Recognizing a mixed acidic and nonpolar surface on Prophage Lp2 protein 33

The site on Prophage Lp2 protein 33 presents two kinds of chemistry side by side. Nonpolar side chains, which benefit from being shielded from water, lie among carboxylates, which are costly to bury without a polar partner. A binder has to accommodate both across a surface made of helix, strand and loop.

The target sequence is: MKYRKKPVVVEAVQFVDTEESILKLSELGLDPVKIDYDVPDSPILKIETLEGLMIATEGDYIIKGVQGEFYPCKPDIFAETYEETEE

The starting design, a 93-residue minibinder, is: NNLSEKEVIEKVKNEIRELSKKYAKIILEKIKKHPSEMKKIIKKELILAWLRSRKIIVKYAKKYGLSRKVIRKLSNFVGIVGAALLAYILASQ

Co-folded model of the target and the binder:
Amino acid sequence: MKYRKKPVVVEAVQFVDTEESILKLSELGLDPVKIDYDVPDSPILKIETLEGLMIATEGDYIIKGVQGEFYPCKPDIFAETYEETEE
Amino acid sequence: NNLSEKEVIEKVKNEIRELSKKYAKIILEKIKKHPSEMKKIIKKELILAWLRSRKIIVKYAKKYGLSRKVIRKLSNFVGIVGAALLAYILASQ
Repeated sequence: MKYRKKPVVVEAVQFVDTEESILKLSELGLDPVKIDYDVPDSPILKIETLEGLMIATEGDYIIKGVQGEFYPCKPDIFAETYEETEE
Repeated sequence: NNLSEKEVIEKVKNEIRELSKKYAKIILEKIKKHPSEMKKIIKKELILAWLRSRKIIVKYAKKYGLSRKVIRKLSNFVGIVGAALLAYILASQ
């Protein structure tokens, strides 16, 4: 059986190691302490999901799903699958 | 500077403590001016203090080639200082 996913509008913030981006991530509801700087030039954002730990790197979009869950999306995939909306 | 690892760690910790003292003043002053916005002020300024404390660690880690173990130790210290800062602000209200 094939299914078509229902369309939804979600909020997303691009993860960049800047105060502006990280404050926007906080406003989205993501705890900034999840950012790991153990490798100084390569910060990562650790996202705990029901499916396990997911890792976002700079440039990835952090999407807040309709249930409030967070998940990362690579920028090229995000560009292919999402478009900006005013709704 | 040819500081030992122990001296670098203490220097970083001291800079983080001084930054925390600076943010305590900023937060209390902003709360006094806009008391209805207290929760927003605390959240935003604590995030900024945390980020800038992390940047201090990154700066010294790159300059002195600090190991991941040392970086993690300093990161834990930032967390401790941040919790103390929050507790101090709340007790002042």

Every effect described here rests on a computed assessment of a predicted interface, so neither structures nor outcomes are measured.

In the starting model, the binder's second helix supplies most of the interface. Its K44, I47, L48, L51 and R52 face the target helix bearing E19, I22 and L23, while its W50, R54, K55, V58 and K62 meet target loop residues, including D17, Y37, P40 and D41. The binder's third helix adds I71 and R72. Each candidate makes one mutation in the current lead, the best design so far, and is compared with it.

The first candidate changes I to V at position 57, a second-helix residue with no persistent contact with the target. The ranking is essentially unchanged, and the starting design remains the current lead. Valine makes no lasting contact either, so the lost carbon probably matters little to the interface.

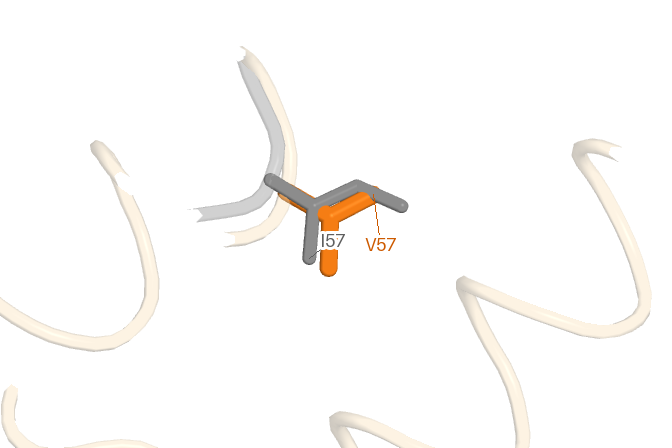
I to V at binder position 57, with the old side chain gray and the new one orange; target residues, blue in close-ups, are too distant to appear here. In every panel, a dashed line is a polar contact in that particular model; the text goes by what most predictions agree on, which may be fewer bonds.

The next mutation is K to N at position 43, where the lysine only grazes the target's S26. The calculation shows no real preference, and lysine stays. Asparagine touches S26 just as lightly, as might be expected at the rim of an interface.

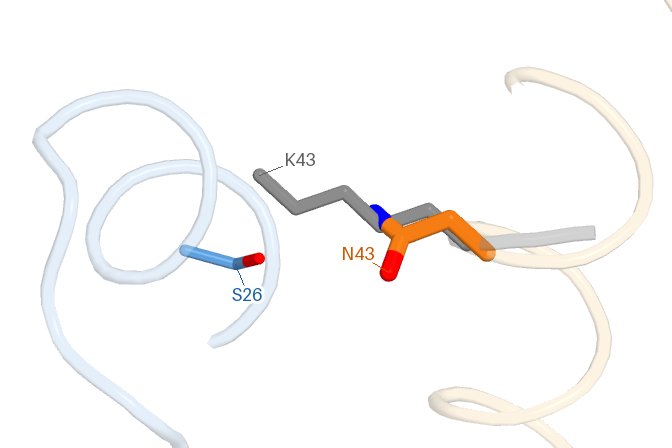
K to N at binder position 43, beside target S26.

In the middle of the second helix, a leucine rests against the target's E19 and I22. Mutating L to Y at position 51 is predicted to improve binding greatly, and this candidate becomes the current lead. Tyrosine keeps both contacts, extends to the target's D17 and T18, and forms hydrogen bonds to the side chain and backbone of D17. The likely reason is its dual character: the ring covers nonpolar surface while the hydroxyl satisfies polar groups that leucine cannot.

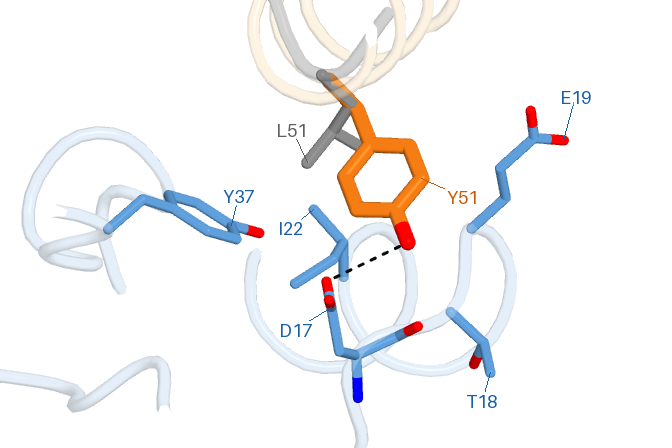
L to Y at binder position 51, among target D17, T18, E19, I22 and Y37.

One helical turn along, K to H at position 55 replaces a lysine that forms a salt bridge with the target's D17. The candidate ranks about level with the current lead and is not adopted. Histidine makes a hydrogen bond to D17 and lies against the target's Y37, which the binder's W50 also now contacts. These interactions may compensate for the missing salt bridge.

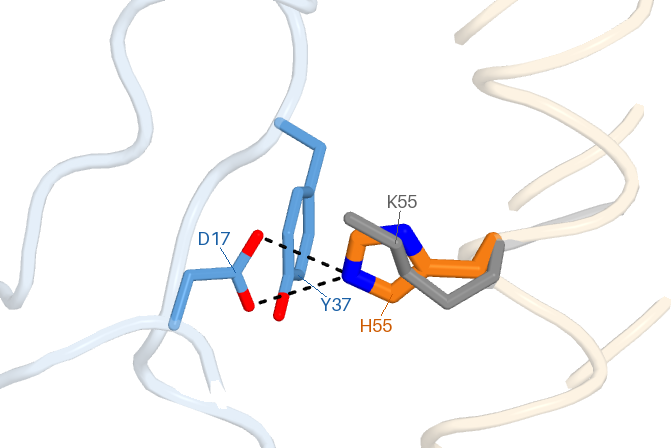
K to H at binder position 55, with target D17 and Y37.

The mutation K to T at position 44 shortens a side chain that lies against the target's L23. Predicted binding hardly moves, so lysine is retained. Threonine only brushes L23, which suggests that close contact from this position contributes little.

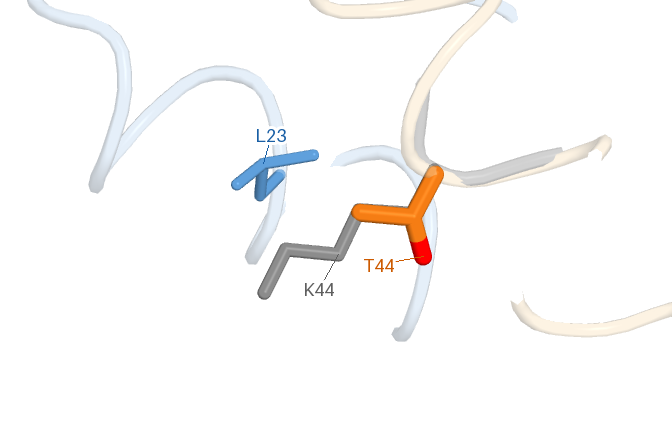
K to T at binder position 44, near target L23.

Farther along the helix, a lysine contacts the target's P40 and D41 and forms a salt bridge with the latter. With K to Y at position 62, the design ranks worse and is set aside. Tyrosine keeps only a faint contact with D41, losing both the charge pairing and the contact with P40. Its rigid ring may be unable to settle where the flexible lysine does.

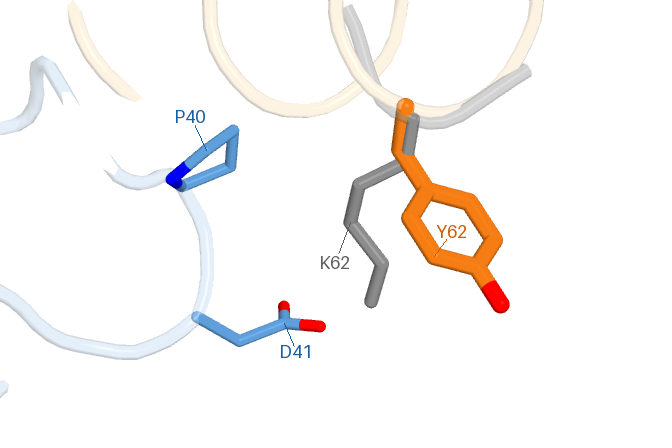
K to Y at binder position 62, with target P40 and D41.

Another candidate changes K to T at position 55, again replacing the lysine paired with the target's D17. It is a far poorer predicted binder, and the mutation is dropped. Threonine has no stable contact with the target. Since histidine is tolerated here, the problem is probably less the loss of charge than a side chain too short to offer D17 any polar partner.

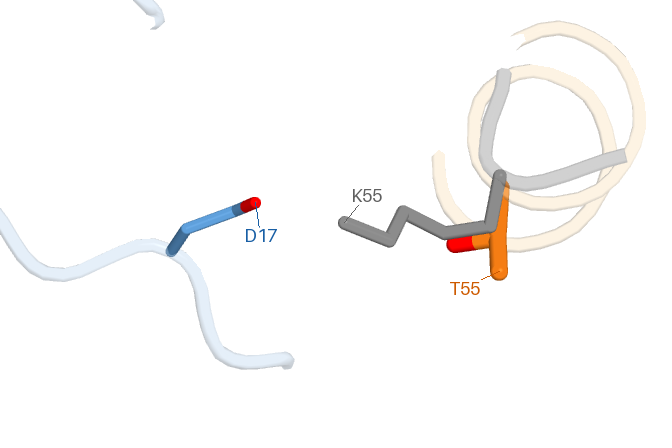
K to T at binder position 55, with target D17.

On the third helix, R to K at position 68 replaces an arginine in glancing contact with the target's D38 and V39. The calculation rates the two designs about equally, and arginine stays. Lysine sits more closely against D38, as does the binder's R72, but this exchange of one positive residue for another apparently adds little.

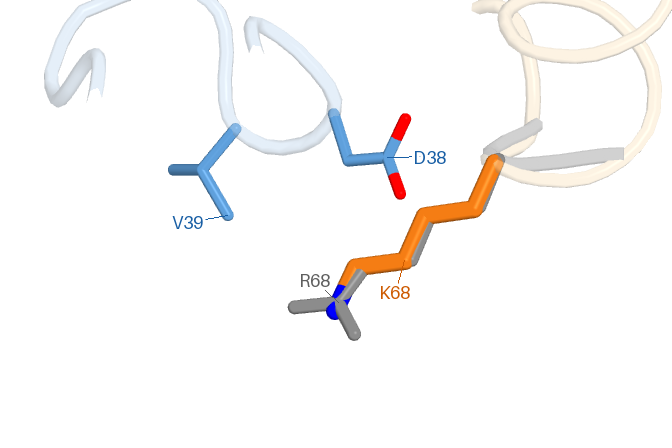
R to K at binder position 68, beside target D38 and V39.

Nearby, I to F at position 71 enlarges a residue that lightly touches the target's Y37, D38 and P40. This mutation is disfavored by the calculation and is not kept. Phenylalanine settles against Y37, but the salt bridge between the binder's R72 and the target's D38 disappears. The ring may gain its contact at the cost of shifting the helix relative to that loop.

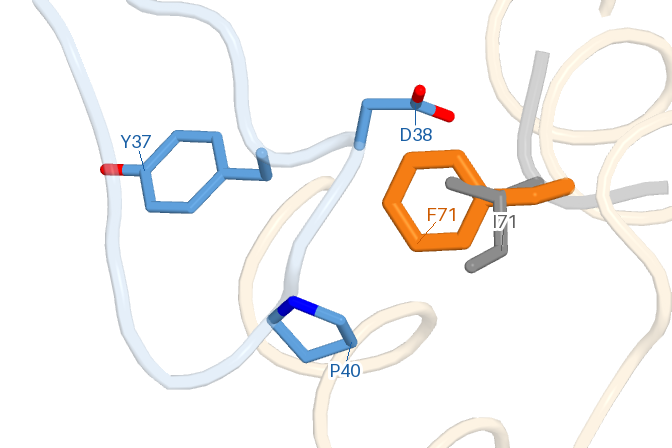
I to F at binder position 71, with target Y37, D38 and P40.

Back on the second helix, R to M at position 54 replaces an arginine that leans on the target's Y37 without forming a salt bridge. The candidate is predicted to bind better and becomes the current lead, now carrying Y51 and M54. Methionine keeps the contact with Y37, although the binder's I47 loosens from the target's L23 and P32, and its W50 from P32. A flexible, uncharged thioether plausibly covers the aromatic ring without the cost of partly desolvating arginine's charge.

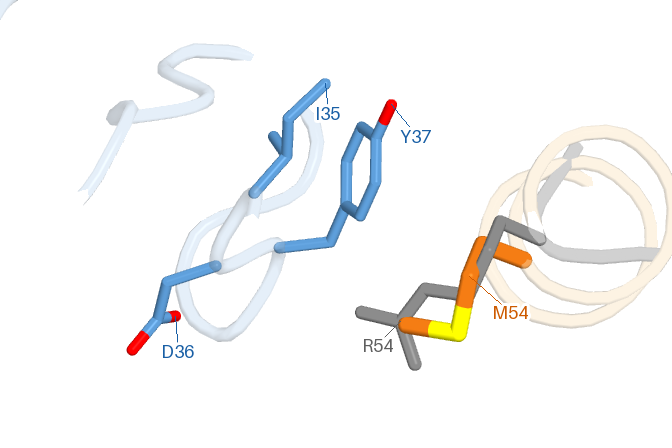
R to M at binder position 54, with target I35, D36 and Y37.

In this lead, the binder's I47 only skims the target's I22, L23 and S26. Changing I to F at position 47 is predicted to impair binding, so isoleucine remains. Phenylalanine presses against those residues and the target's V33. The binder's K43 also gains a salt bridge to the target's D31, and its K62 fits more closely against D41. These added contacts do not explain the poorer result.

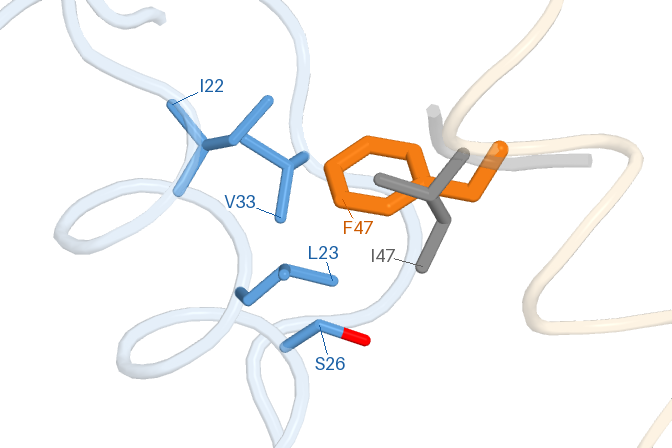
I to F at binder position 47, among target I22, L23, S26 and V33.

The mutation K to L at position 62 revisits the lysine that lies on the target's P40 and pairs with D41. The ranking stays about the same, and the current lead is unchanged. Leucine gives up the salt bridge but preserves the contact with P40. Tyrosine lost both in the earlier lead, so covering the proline may matter more here than pairing the charge.

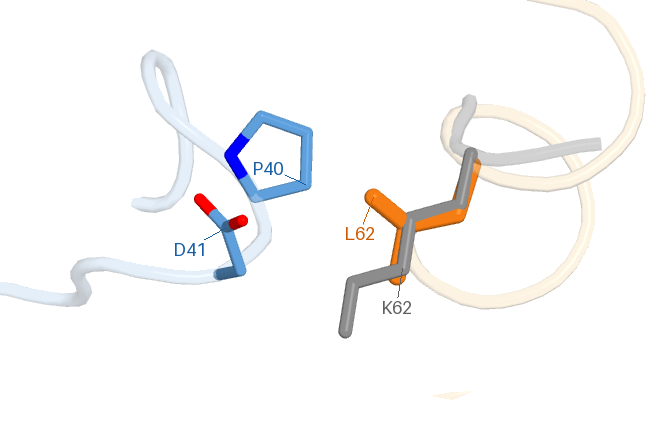
K to L at binder position 62, with target P40 and D41.

The following candidate changes L to F at position 48, where leucine nestles against the target's E19 and L23. It ranks worse and is discarded. Phenylalanine contacts the same residues, and the binder's K43 gains a salt bridge with the target's D31. The contacts offer no clear cause, though a broad, flat ring may fit this spot less well than leucine.

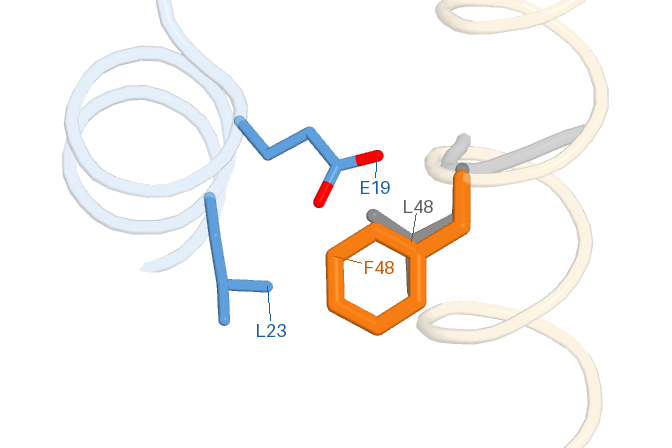
L to F at binder position 48, beside target E19 and L23.

The mutation K to T at position 44 recurs, now in the lead containing M54, where the lysine still rests on the target's L23. Again the calculation is indifferent, and lysine is kept. Threonine's contact with L23 is marginal, reinforcing the impression of a tolerant position.

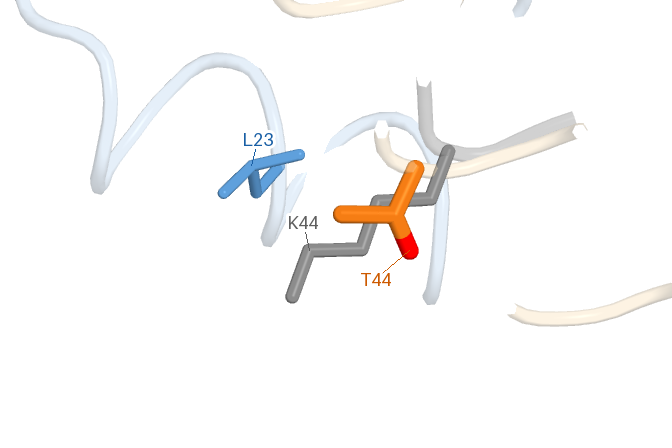
K to T at binder position 44, shown with target L23.

The mutation R to K at position 68 also recurs, this time with the arginine lying directly against the target's D38. Predicted binding is much the same, and the lead stands. Lysine maintains that contact, and either long, positive side chain seems a suitable neighbor for the carboxylate.

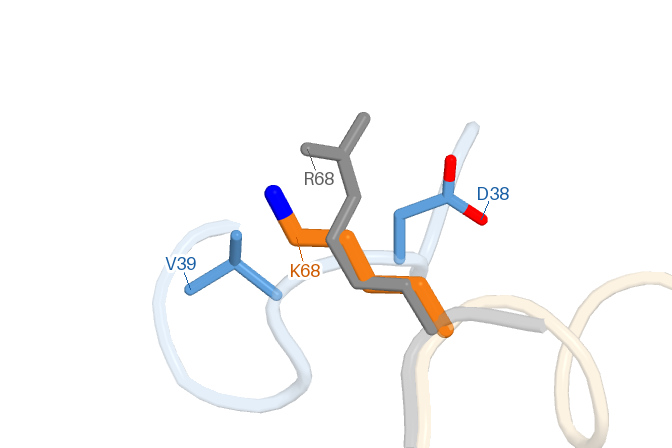
R to K at binder position 68, shown with target D38.

With L to N at position 48, a polar amide replaces the leucine that contacts the target's E19 and L23. The design is predicted to bind worse and is not carried forward. Asparagine stays against E19 and forms a hydrogen bond to it, but leaves L23. The binder's Y51 also loses a hydrogen bond that it makes in the current lead to the backbone of the target's T18. Renewed contacts from the binder's I47 and W50 to the target's P32, and from I47 to L23, apparently do not compensate. Together with the phenylalanine result, this suggests that both leucine's shape and its nonpolar character count.

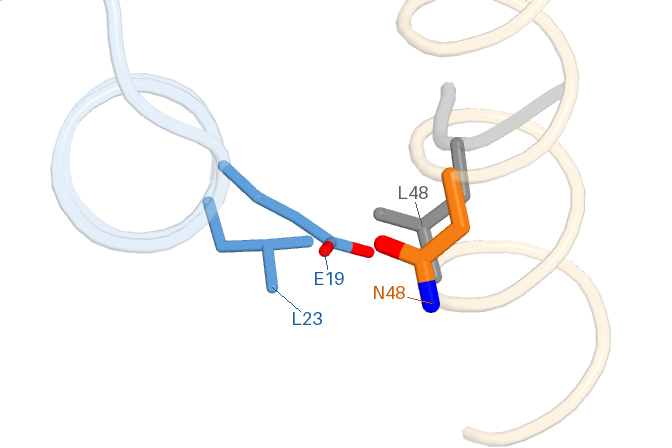
L to N at binder position 48, beside target E19 and L23.

The mutation I to V at position 47 trims the isoleucine that loosely borders the target's I22, L23 and S26. The candidate ranks about even with the current lead and does not replace it. Valine fits against the target's L23, S26 and P32. The binder's K43 gains a hydrogen bond to the backbone of S26, and its W50 meets the target's P32 and V33. As with phenylalanine, more contact in this region brings no predicted benefit.

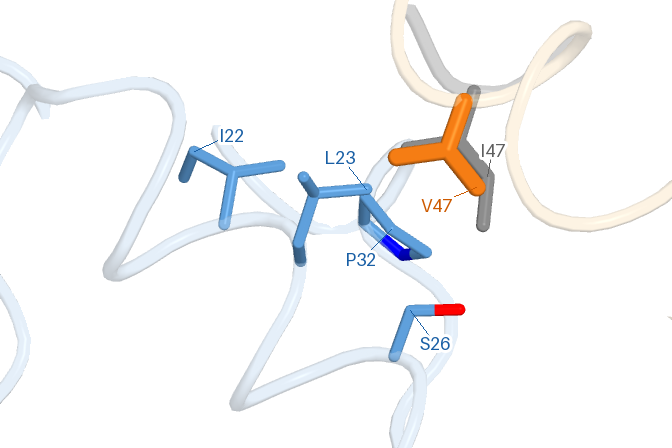
I to V at binder position 47, among target I22, L23, S26 and P32.

The best design overall carries two mutations, L to Y at position 51 and R to M at position 54. It ranks far better than the starting design, and its interface is predicted with confidence.

Its sequence is: NNLSEKEVIEKVKNEIRELSKKYAKIILEKIKKHPSEMKKIIKKELILAWYRSMKIIVKYAKKYGLSRKVIRKLSNFVGIVGAALLAYILASQ

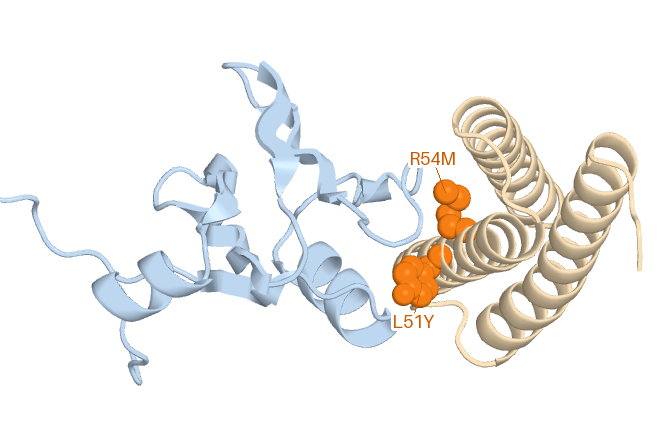
The whole final complex, with the target pale blue, the binder pale orange and the side chains that differ from the start as orange spheres.

Against this target, the predictions favor an interface centered on binder positions 48, 51, 54 and 55. Position 51 is best served by tyrosine, which covers the target's E19 and I22 while making hydrogen bonds to D17 and the T18 backbone. Position 55 calls for a polar side chain that reaches D17, as lysine and histidine do. Methionine is preferred to arginine at position 54, against the target's Y37, and leucine suits position 48, over E19 and L23.

Around this center, binder position 62 accepts lysine or leucine, both of which stay in contact with the target's P40. The binder's R52 and R72 pair with the target's E19 and D38, and its W50 and V58 cover strand and loop surface, although no candidate tests these residues directly. Binder positions 43, 44, 57 and 68 tolerate the mutations tried.

The calculations disfavor aromatic replacements at binder positions 47, 48, 62 and 71, asparagine at 48 and, most strongly, a short threonine at 55. Extra contact alone is a poor guide: the predictions favor side chains that fit the target's nonpolar patches while keeping D17 and the adjoining backbone supplied with polar partners.